# Fitting a minibinder to a calcineurin-like phosphoesterase

How can one small protein complement a surface where greasy side chains, histidines and charges of both signs lie close together? Covering nonpolar groups is usually favorable, but polar groups that lose their water need new partners. This is the problem posed by our target, a calcineurin-like phosphoesterase domain-containing protein from Bacillota.

Target sequence, possibly one domain of the protein: MIFAIGDLHFDNTGEKPMDIFGENWINHEGKIIDSWKSIIKEDDLVLLAGDTSWALKLEDAYEDLLKIDELPGEKIIIKGNHDYWWNSLRKLNNLELETIKFLQNNSFIYNNIGIVGTRGWSAIDSNIADEKDYKVFNRELNRLRLSLDSLKEDVEKILAILHYPPFNPDLSSNEFIDIMKEYNVDICIYGHLHSGGHKYAVEGIVEGINIHCISSDYIDFVPKKIL

Starting minibinder, 82 residues: MSRFKDDNLDDDGLSLEEQYERNKRKLRRNPGGKKILAELMAAIDEKKASDDFEFIAVMGLLDYVEGDTEEELRKAVRLQRR

Computed backbone of the complex, before any changes:
């Protein structure tokens, strides 16, 4: 089975910063851990769609990653926009972790399913965007292509993990959908959207791709079965 | 780090402090975001929260002003004053 959840927002400061954003975030780490243990088996795969830890440094993030590594199943993690601890894959792969793999410009295969992805970025809104936003958006498009191109074996299905929704503010498809169509991606998951932002969640078949929003508060802190 | 200073830059060469200031500028461009940012900063000062808490709160706030109502955000910020 393949499950997905994004935006764990684990925190080791002890100050509970996610509580700022709503009462549903109170004890959110406990809710996630309990639900995960109740539904996920050791041979399952859990896709983590970014914003996994608020840690600013890798050594602090390692504490949060160890909590995840102790949970059932294999994990594949992408970088989100608040994973400030993220480093080169060389440094990440040298961490002493048993069940966690890091996805950036690469790919993995699980039960003949190709797993690809990148962080993505917000669709460009000229009223808010600065020059960096345009640069990052284009770089993330290229990173999605790199991940897809790295998939060198025939697979039954392709599943793409994004942190950001692949949609414009008017909910139309953006360039990330165009790339996924070009490569015949079957399933796309994404997170990032919280609270009132859930009104912008797009799900279902879009351009032949089965789309899921799996931000943690959107799915009530329970990992969602995707496949 | 004393003021979010970090030797690790993001993909574009921005320090944590530069990223923090960039997000505050984006929040100020949003009228609802500007007002909630001021209330959040006041609450942070009152509780004497750490620099890391302040960073997380400000960086996370940008994600929420695009969707949440002003009332929902104010309720959350008021809870942090305690």
């Amino acid at each position: 089975m393949i499950f997905a959840i994004g935006d764990l927002h684990f925190d080791n400061t002890g100050e509970k910063p996610m509580d700022i954003f709503g009462e549903n975030w109170i004890n959110h780490e406990g809710k996630i851990i309990d639900s995960w243990k109740s539904i996920i088996k050791e041979d399952d795969l859990v896709l983590l769609a970014g914003d996994t830890s608020w840690a600013l440094k890798l050594e602090d993030a390692y504490e949060d990653l160890l909590k995840i590594d102790e949970l059932p199943g294999e994990k594949i993690i992408i970088k989100g926009n608040h994973d400030y601890w993220w480093n080169s894959l060389r440094k990440l792969n040298n961490l002493e972790l048993e069940t966690i793999k890091f996805l950036q410009n690469n790919s993995f295969i699980y039960n003949n399913i190709g797993i690809v992805g990148t962080r993505g970025w917000s669709a460009i809104d000229s009223n808010i965007a600065d020059e960096k936003d345009y640069k990052v958006f284009n770089r993330e498009l290229n990173r999605l292509r790199l991940s897809l191109d790295s998939l060198k074996e025939d697979v039954e299905k392709i599943l793409a993990i994004l942190h950001y929704p692949p949609f414009n503010p008017d909910l139309s498809s953006n360039e990330f959908i165009d790339i996924m169509k070009e490569y015949n991606v079957d399933i796309c998951i994404y997170g990032h959207l919280h609270s009132g932002g859930h009104k912008y969640a797009v799900e279902g078949i879009v351009e032949g791709i089965n789309i899921h929003c799996i931000s943690s508060d959107y799915i009530d802190f329970v990992p969602k079965k995707i496949l | 780090m004393s003021r979010f200073k970090d030797d690790n830059l993001d993909d574009d060469g921005l320090s944590l402090e530069e990223q923090y200031e960039r997000n505050k500028r984006k929040l100020r461009r949003n009228p609802g975001g500007k007002k909630i940012l001021a209330e959040l900063m006041a609450a942070i000062d009152e509780k004497k929260a750490s620099d890391d808490f302040e960073f997380i709160a400000v960086m996370g706030l940008l994600d929420y002003v695009e969707g949440d109502t002003e009332e929902e955000l104010r309720k959350a910020v008021r809870l942090q004053r305690r």

Every structure and binding change here comes from a computational model that judges predicted interfaces, and none is measured. Each mutant is built on the best design so far and compared with it.

## Helix 3 and the periphery

The first swap is isoleucine 56 to phenylalanine, in binder helix 3, where isoleucine rests against target Pro17 and Trp54. As a result, predicted affinity is lost, and isoleucine stays. The ring adds contacts with target Glu15 and Leu56, but binder Phe53 leaves target Pro17, and hydrogen bonds to target Glu15 and Trp25 disappear. In this setting, fitting the ring seems to cost its neighbors too much.

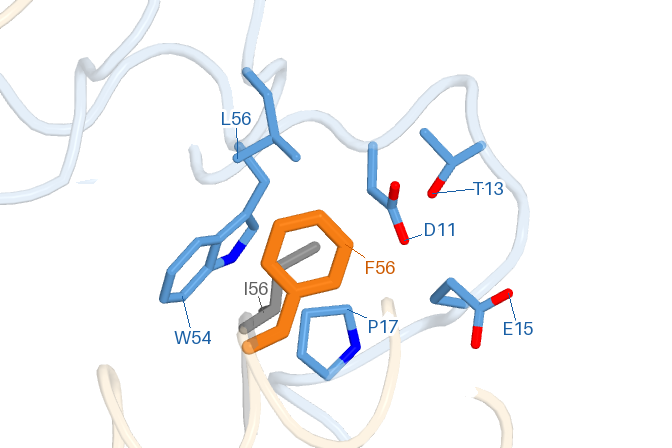
Isoleucine 56 to phenylalanine, with the old side chain gray, the new one orange, and target residues including Glu15, Pro17, Trp54 and Leu56 blue. The close-ups each come from a single predicted structure, whose polar contacts are dashed; a bond that most other predictions lack is treated as absent in the text.

Next comes leucine 79 to arginine, in helix 4, where leucine only grazes target Glu23. The way I read the prediction, this is a non-event for binding, and leucine remains. Arginine merely brushes target Asp19, Gly22 and Glu23, and without a salt bridge its charge probably adds little.

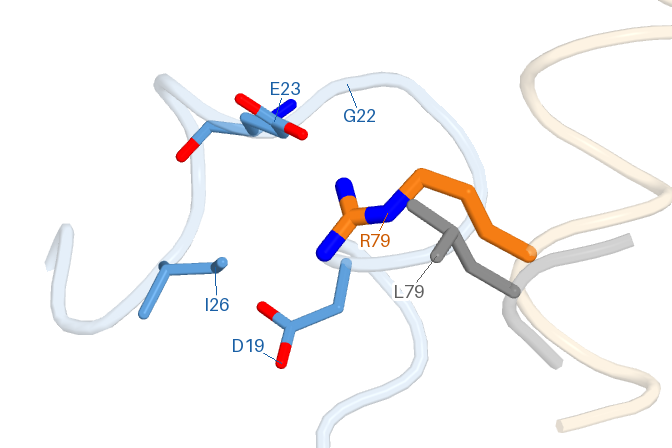
Leucine 79 to arginine, beside target Asp19, Gly22 and Glu23.

Methionine 1 to tryptophan alters the binder's N-terminus, which has no lasting contact with the target. Under this swap, computed affinity holds steady, and we keep methionine. Tryptophan finds no partner either.

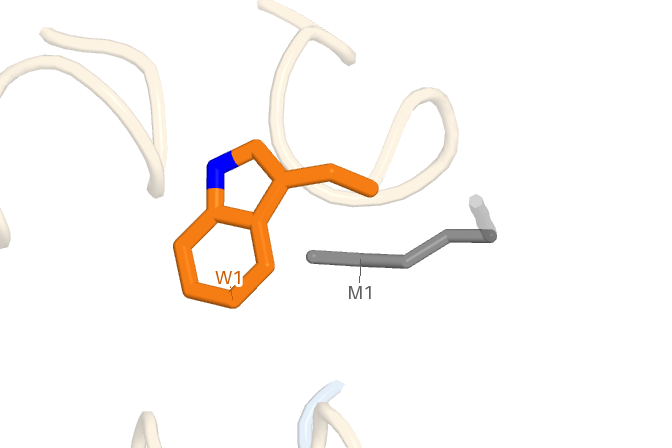
Methionine 1 to tryptophan, with the old binder overlaid on the new pose and no target residue near enough to draw.

Arginine 29 to asparagine shortens a helix 1 side chain that skims target Ile128. Modeling suggests that the binder retains its affinity, and the swap is set aside. Asparagine makes no stable contact, so that light touch apparently contributes little.

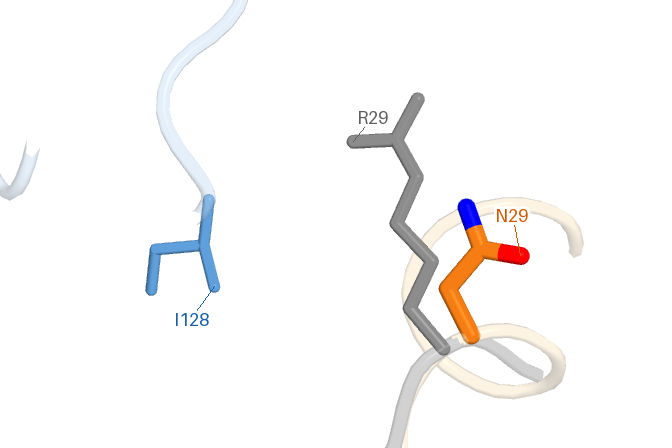
Arginine 29 to asparagine, near target Ile128.

## Polar contacts at His82 and Asp133 of the target

Aspartate 63 to phenylalanine replaces a helix 3 residue that hydrogen-bonds to target His82 and lies against both His82 and His192, though close to the like charge of target Asp51. The result is a loss of predicted affinity, so aspartate stays. The ring touches His82 but gives up the hydrogen bond and His192, and new packing elsewhere does not compensate. A polar partner for the histidines probably matters more than relief from repulsion.

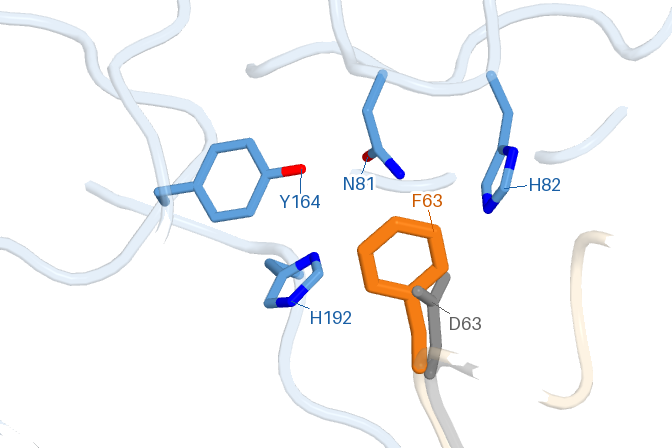
Aspartate 63 to phenylalanine, among target Asn81, His82, Tyr164 and His192.

Now take arginine 22 to methionine, in helix 1. Arginine forms salt bridges with target Asp130 and Asp133 and leans on target Lys132. As I see it, the swap makes no real difference to modeled binding, and it is not kept. Methionine preserves the packing but loses the bridges. Exposed ion pairs often barely repay the cost of shedding water, which may be the case here.

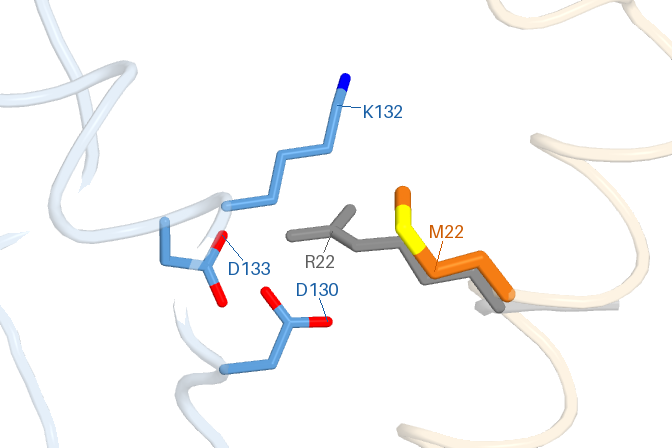
Arginine 22 to methionine, with target Asp130, Lys132 and Asp133.

## The target's Ile20 patch and the binder's N-terminal loop

Phenylalanine 53 to arginine changes a helix 3 ring that covers target Glu15, Pro17 and Ile20. Under this swap, predicted affinity goes down sharply, and phenylalanine stays. The model cannot place the mutant reliably, so its contacts are unknown. Plausibly, a flexible charged chain is a poor cover for proline and isoleucine.

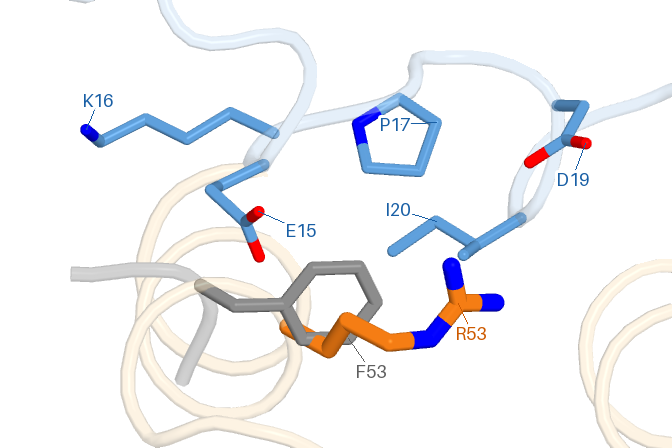
Phenylalanine 53 to arginine, with target Glu15, Pro17 and Ile20.

The next mutant combines aspartate 10 to glycine with alanine 57 to methionine. The loop aspartate pairs with target Lys132, while the helix 3 alanine just reaches target Ile20 and Phe21. Modeling suggests that the binder loses much of its affinity, and both swaps are dropped. Methionine presses on target Ile20, which binder Phe53 no longer covers. The Lys132 pairing goes, as does the bridge from binder Asp12 to target Arg139. Crowding or a looser loop could be responsible, and we cannot separate them.

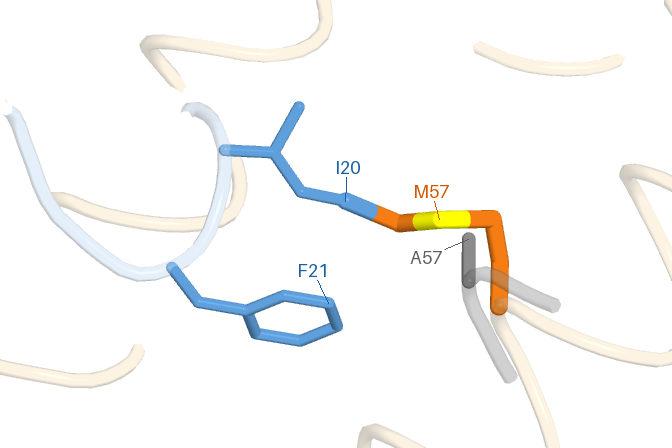
Alanine 57 to methionine, facing target Ile20 and Phe21.

Another pair is aspartate 6 to serine and glutamine 80 to valine. The loop aspartate has no steady partner, and the helix 4 glutamine rests on target Ile20. As a result of these swaps, a great deal of predicted affinity is gained, and both enter the best design so far. Serine sits against target Leu56 and hydrogen-bonds to its backbone, while valine offers Ile20 a wholly nonpolar surface. Binder Asn8 and Lys26 also gain hydrogen bonds to the backbones of target Tyr84 and Ile128, respectively. Loop anchoring and a better hydrophobic match are both plausible, but neither swap is tested alone.

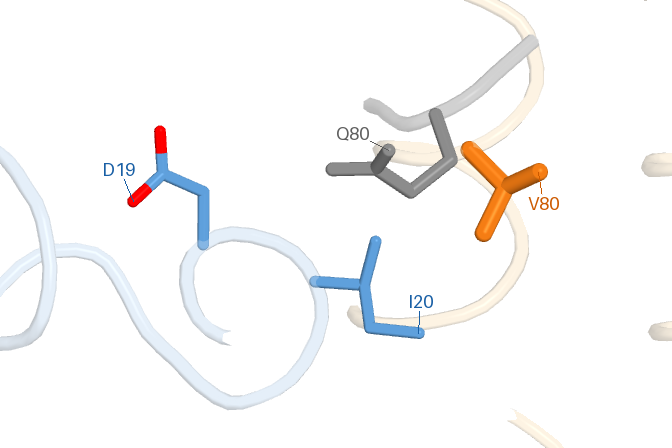
Glutamine 80 to valine, next to target Asp19 and Ile20.

On this background we revisit isoleucine 56 to phenylalanine, with isoleucine still against target Pro17 and Trp54. I read the prediction as a gain for binding, and the swap is carried forward. The ring keeps those partners and adds target Lys16, Met18, Ile20 and Phe21. Binder Asp63 gains a hydrogen bond to target Asn81, although contacts with target Glu15 are lost. Earlier, the same ring reached toward target Glu15 and Leu56 instead. The intervening swaps may let it settle more fully into the nonpolar patch, a reminder that a substitution's value depends on its background.

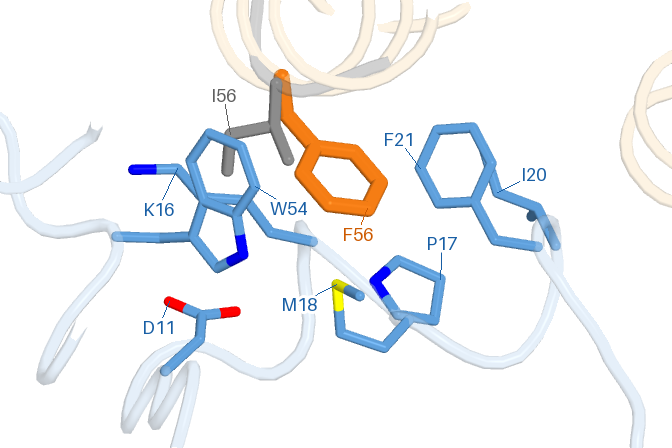
Isoleucine 56 to phenylalanine, among target Pro17, Met18, Ile20, Phe21 and Trp54.

Alanine 76 to isoleucine enlarges a helix 4 residue that now scarcely reaches target Ile20 and Phe21. Under this swap, computed affinity goes up, and the mutant becomes the best design so far. Isoleucine nestles against Phe21, probably filling space that alanine leaves open. The backbone of binder Glu66 also gains a hydrogen bond to target Tyr200.

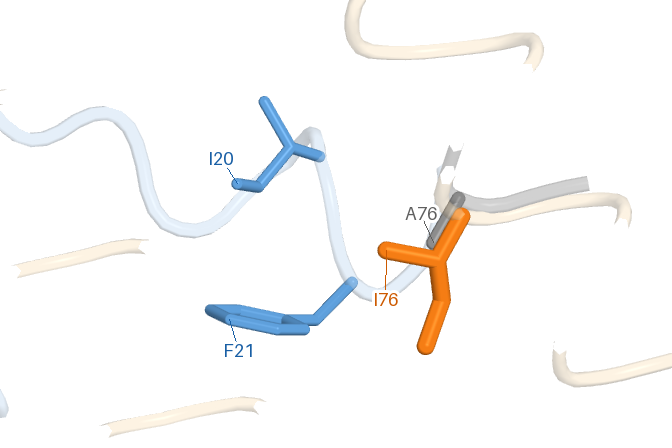
Alanine 76 to isoleucine, beside target Ile20 and Phe21.

Lysine 5 to leucine removes a loop charge in glancing contact with target Lys57. In the model, the binder retains its affinity, and lysine stays. Leucine's contact is just as faint, suggesting there is little repulsion to relieve or surface to bury.

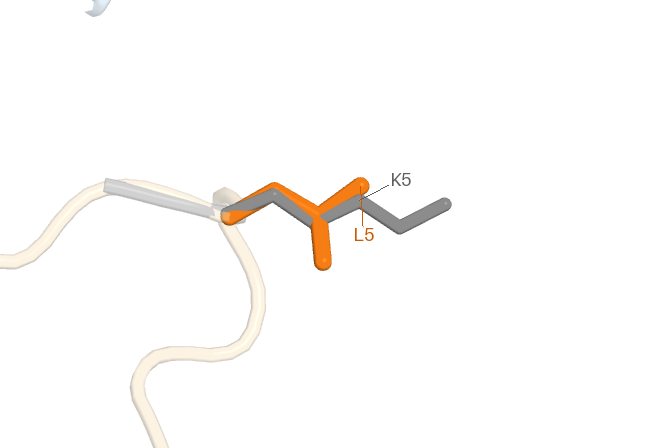
Lysine 5 to leucine, with no target residue close enough to draw.

## The flanks of the site

Glycine 67 to serine adds a hydroxyl in helix 3, where glycine lightly meets target Gly196, Gly197, Lys199 and Tyr200. As a result, predicted affinity is neither gained nor lost, and glycine remains. Serine hydrogen-bonds to the Gly197 backbone and touches Tyr200, but binder Glu66 loses its bond to that tyrosine. The changes may simply cancel.

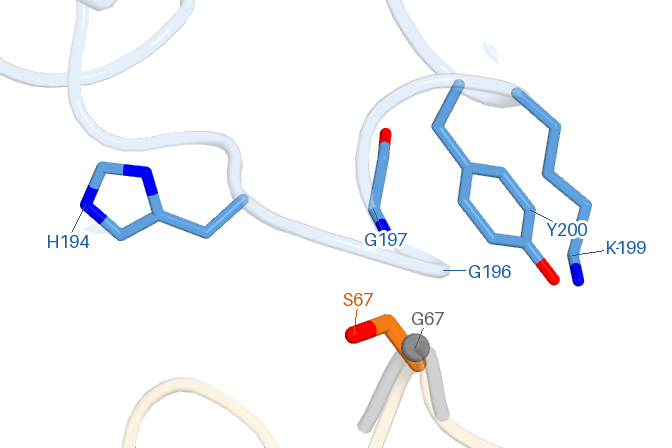
Glycine 67 to serine, near target Gly196, Gly197, Lys199 and Tyr200.

The following mutant joins aspartate 12 to asparagine with the same glycine 67 to serine swap. The loop aspartate forms salt bridges with target Lys132, Lys135 and Arg139. To my eye, the pair is a non-event for computed binding, and neither is kept. Serine repeats its contacts, while asparagine only leans on Lys132. Binder Asp11 picks up target Arg119 and Arg139, so the loop may compensate by changing partners.

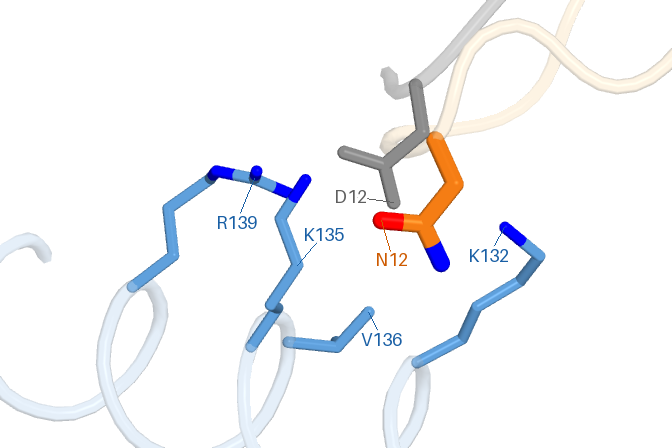
Aspartate 12 to asparagine, with target Lys132, Lys135 and Arg139.

Phenylalanine 55 to tryptophan widens a helix 3 ring lying on target Leu56 and Tyr84. Expected affinity holds steady under this swap, so phenylalanine stays. Tryptophan covers the same residues, and the smaller ring seems sufficient.

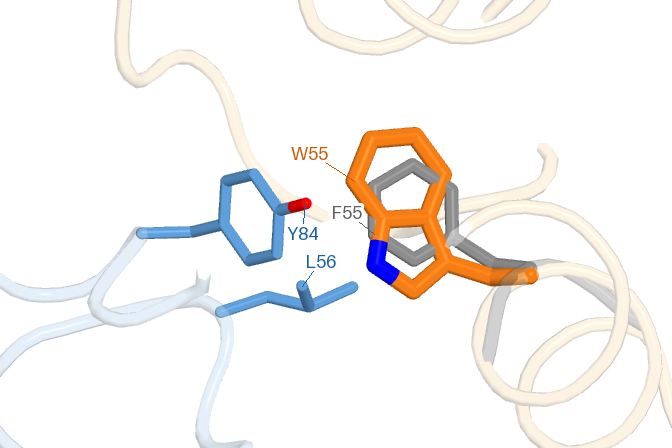
Phenylalanine 55 to tryptophan, against target Leu56 and Tyr84.

Consider aspartate 68 to tyrosine together with leucine 79 to proline. The loop aspartate hydrogen-bonds to target Ser195 and the Gly196 backbone, and the leucine by now rests on target Ile20. Modeling suggests a large loss of affinity, and neither swap is retained. Tyrosine trades those bonds for one to the backbone of target Gly197, proline loses touch with the target, and binder Asn8 loses its bonds to target Leu56 and Tyr84. Proline, which lacks an amide hydrogen, may also disturb helix 4, but either swap could carry the blame.

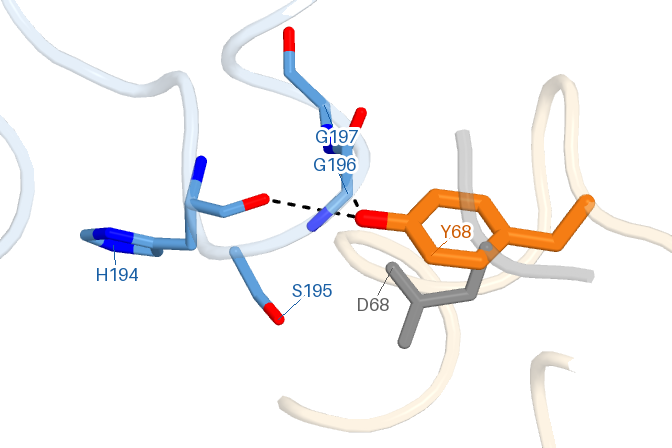
Aspartate 68 to tyrosine, beside target His194, Ser195, Gly196 and Gly197.

## The whole interface

The best design overall carries aspartate 6 to serine, isoleucine 56 to phenylalanine, alanine 76 to isoleucine and glutamine 80 to valine. Its interface is modeled with confidence, and it is predicted to bind far better than the start.

Final sequence: MSRFKSDNLDDDGLSLEEQYERNKRKLRRNPGGKKILAELMAAIDEKKASDDFEFFAVMGLLDYVEGDTEEELRKIVRLVRR

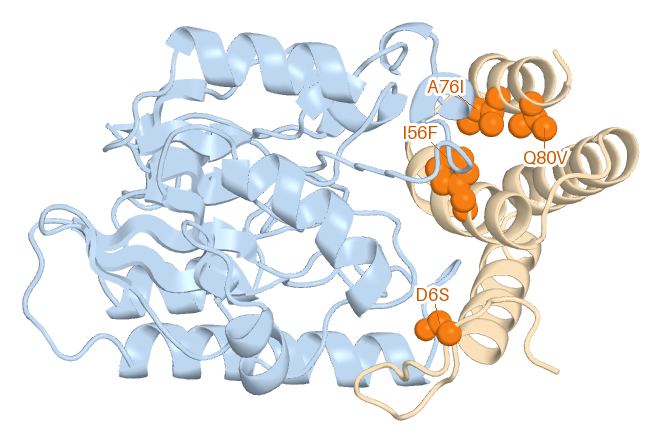
The final complex, with the target pale blue, the binder pale orange, and side chains that differ from the start as orange spheres.

The predictions favor nonpolar cover for target Pro17, Ile20, Phe21 and Trp54. The binder supplies it through Phe53, the branched Ile76 and Val80, and Phe56, which helps only in the background containing Ser6 and Val80. Either tested aromatic at binder position 55 suits target Leu56 and Tyr84.

Around this patch, they favor compact hydrogen-bonding groups: binder Asp63 at target Asn81 and His82 and, less certainly, binder Ser6 and Asp68 at target Leu56 and Ser195, respectively. The salt bridges of binder Asp12 or Arg22 appear dispensable, and the swaps at positions 1, 5 and 29 change little. The predictions argue against arginine at 53 and phenylalanine at 63, and against pairing glycine at 10 with methionine at 57, or tyrosine at 68 with proline at 79.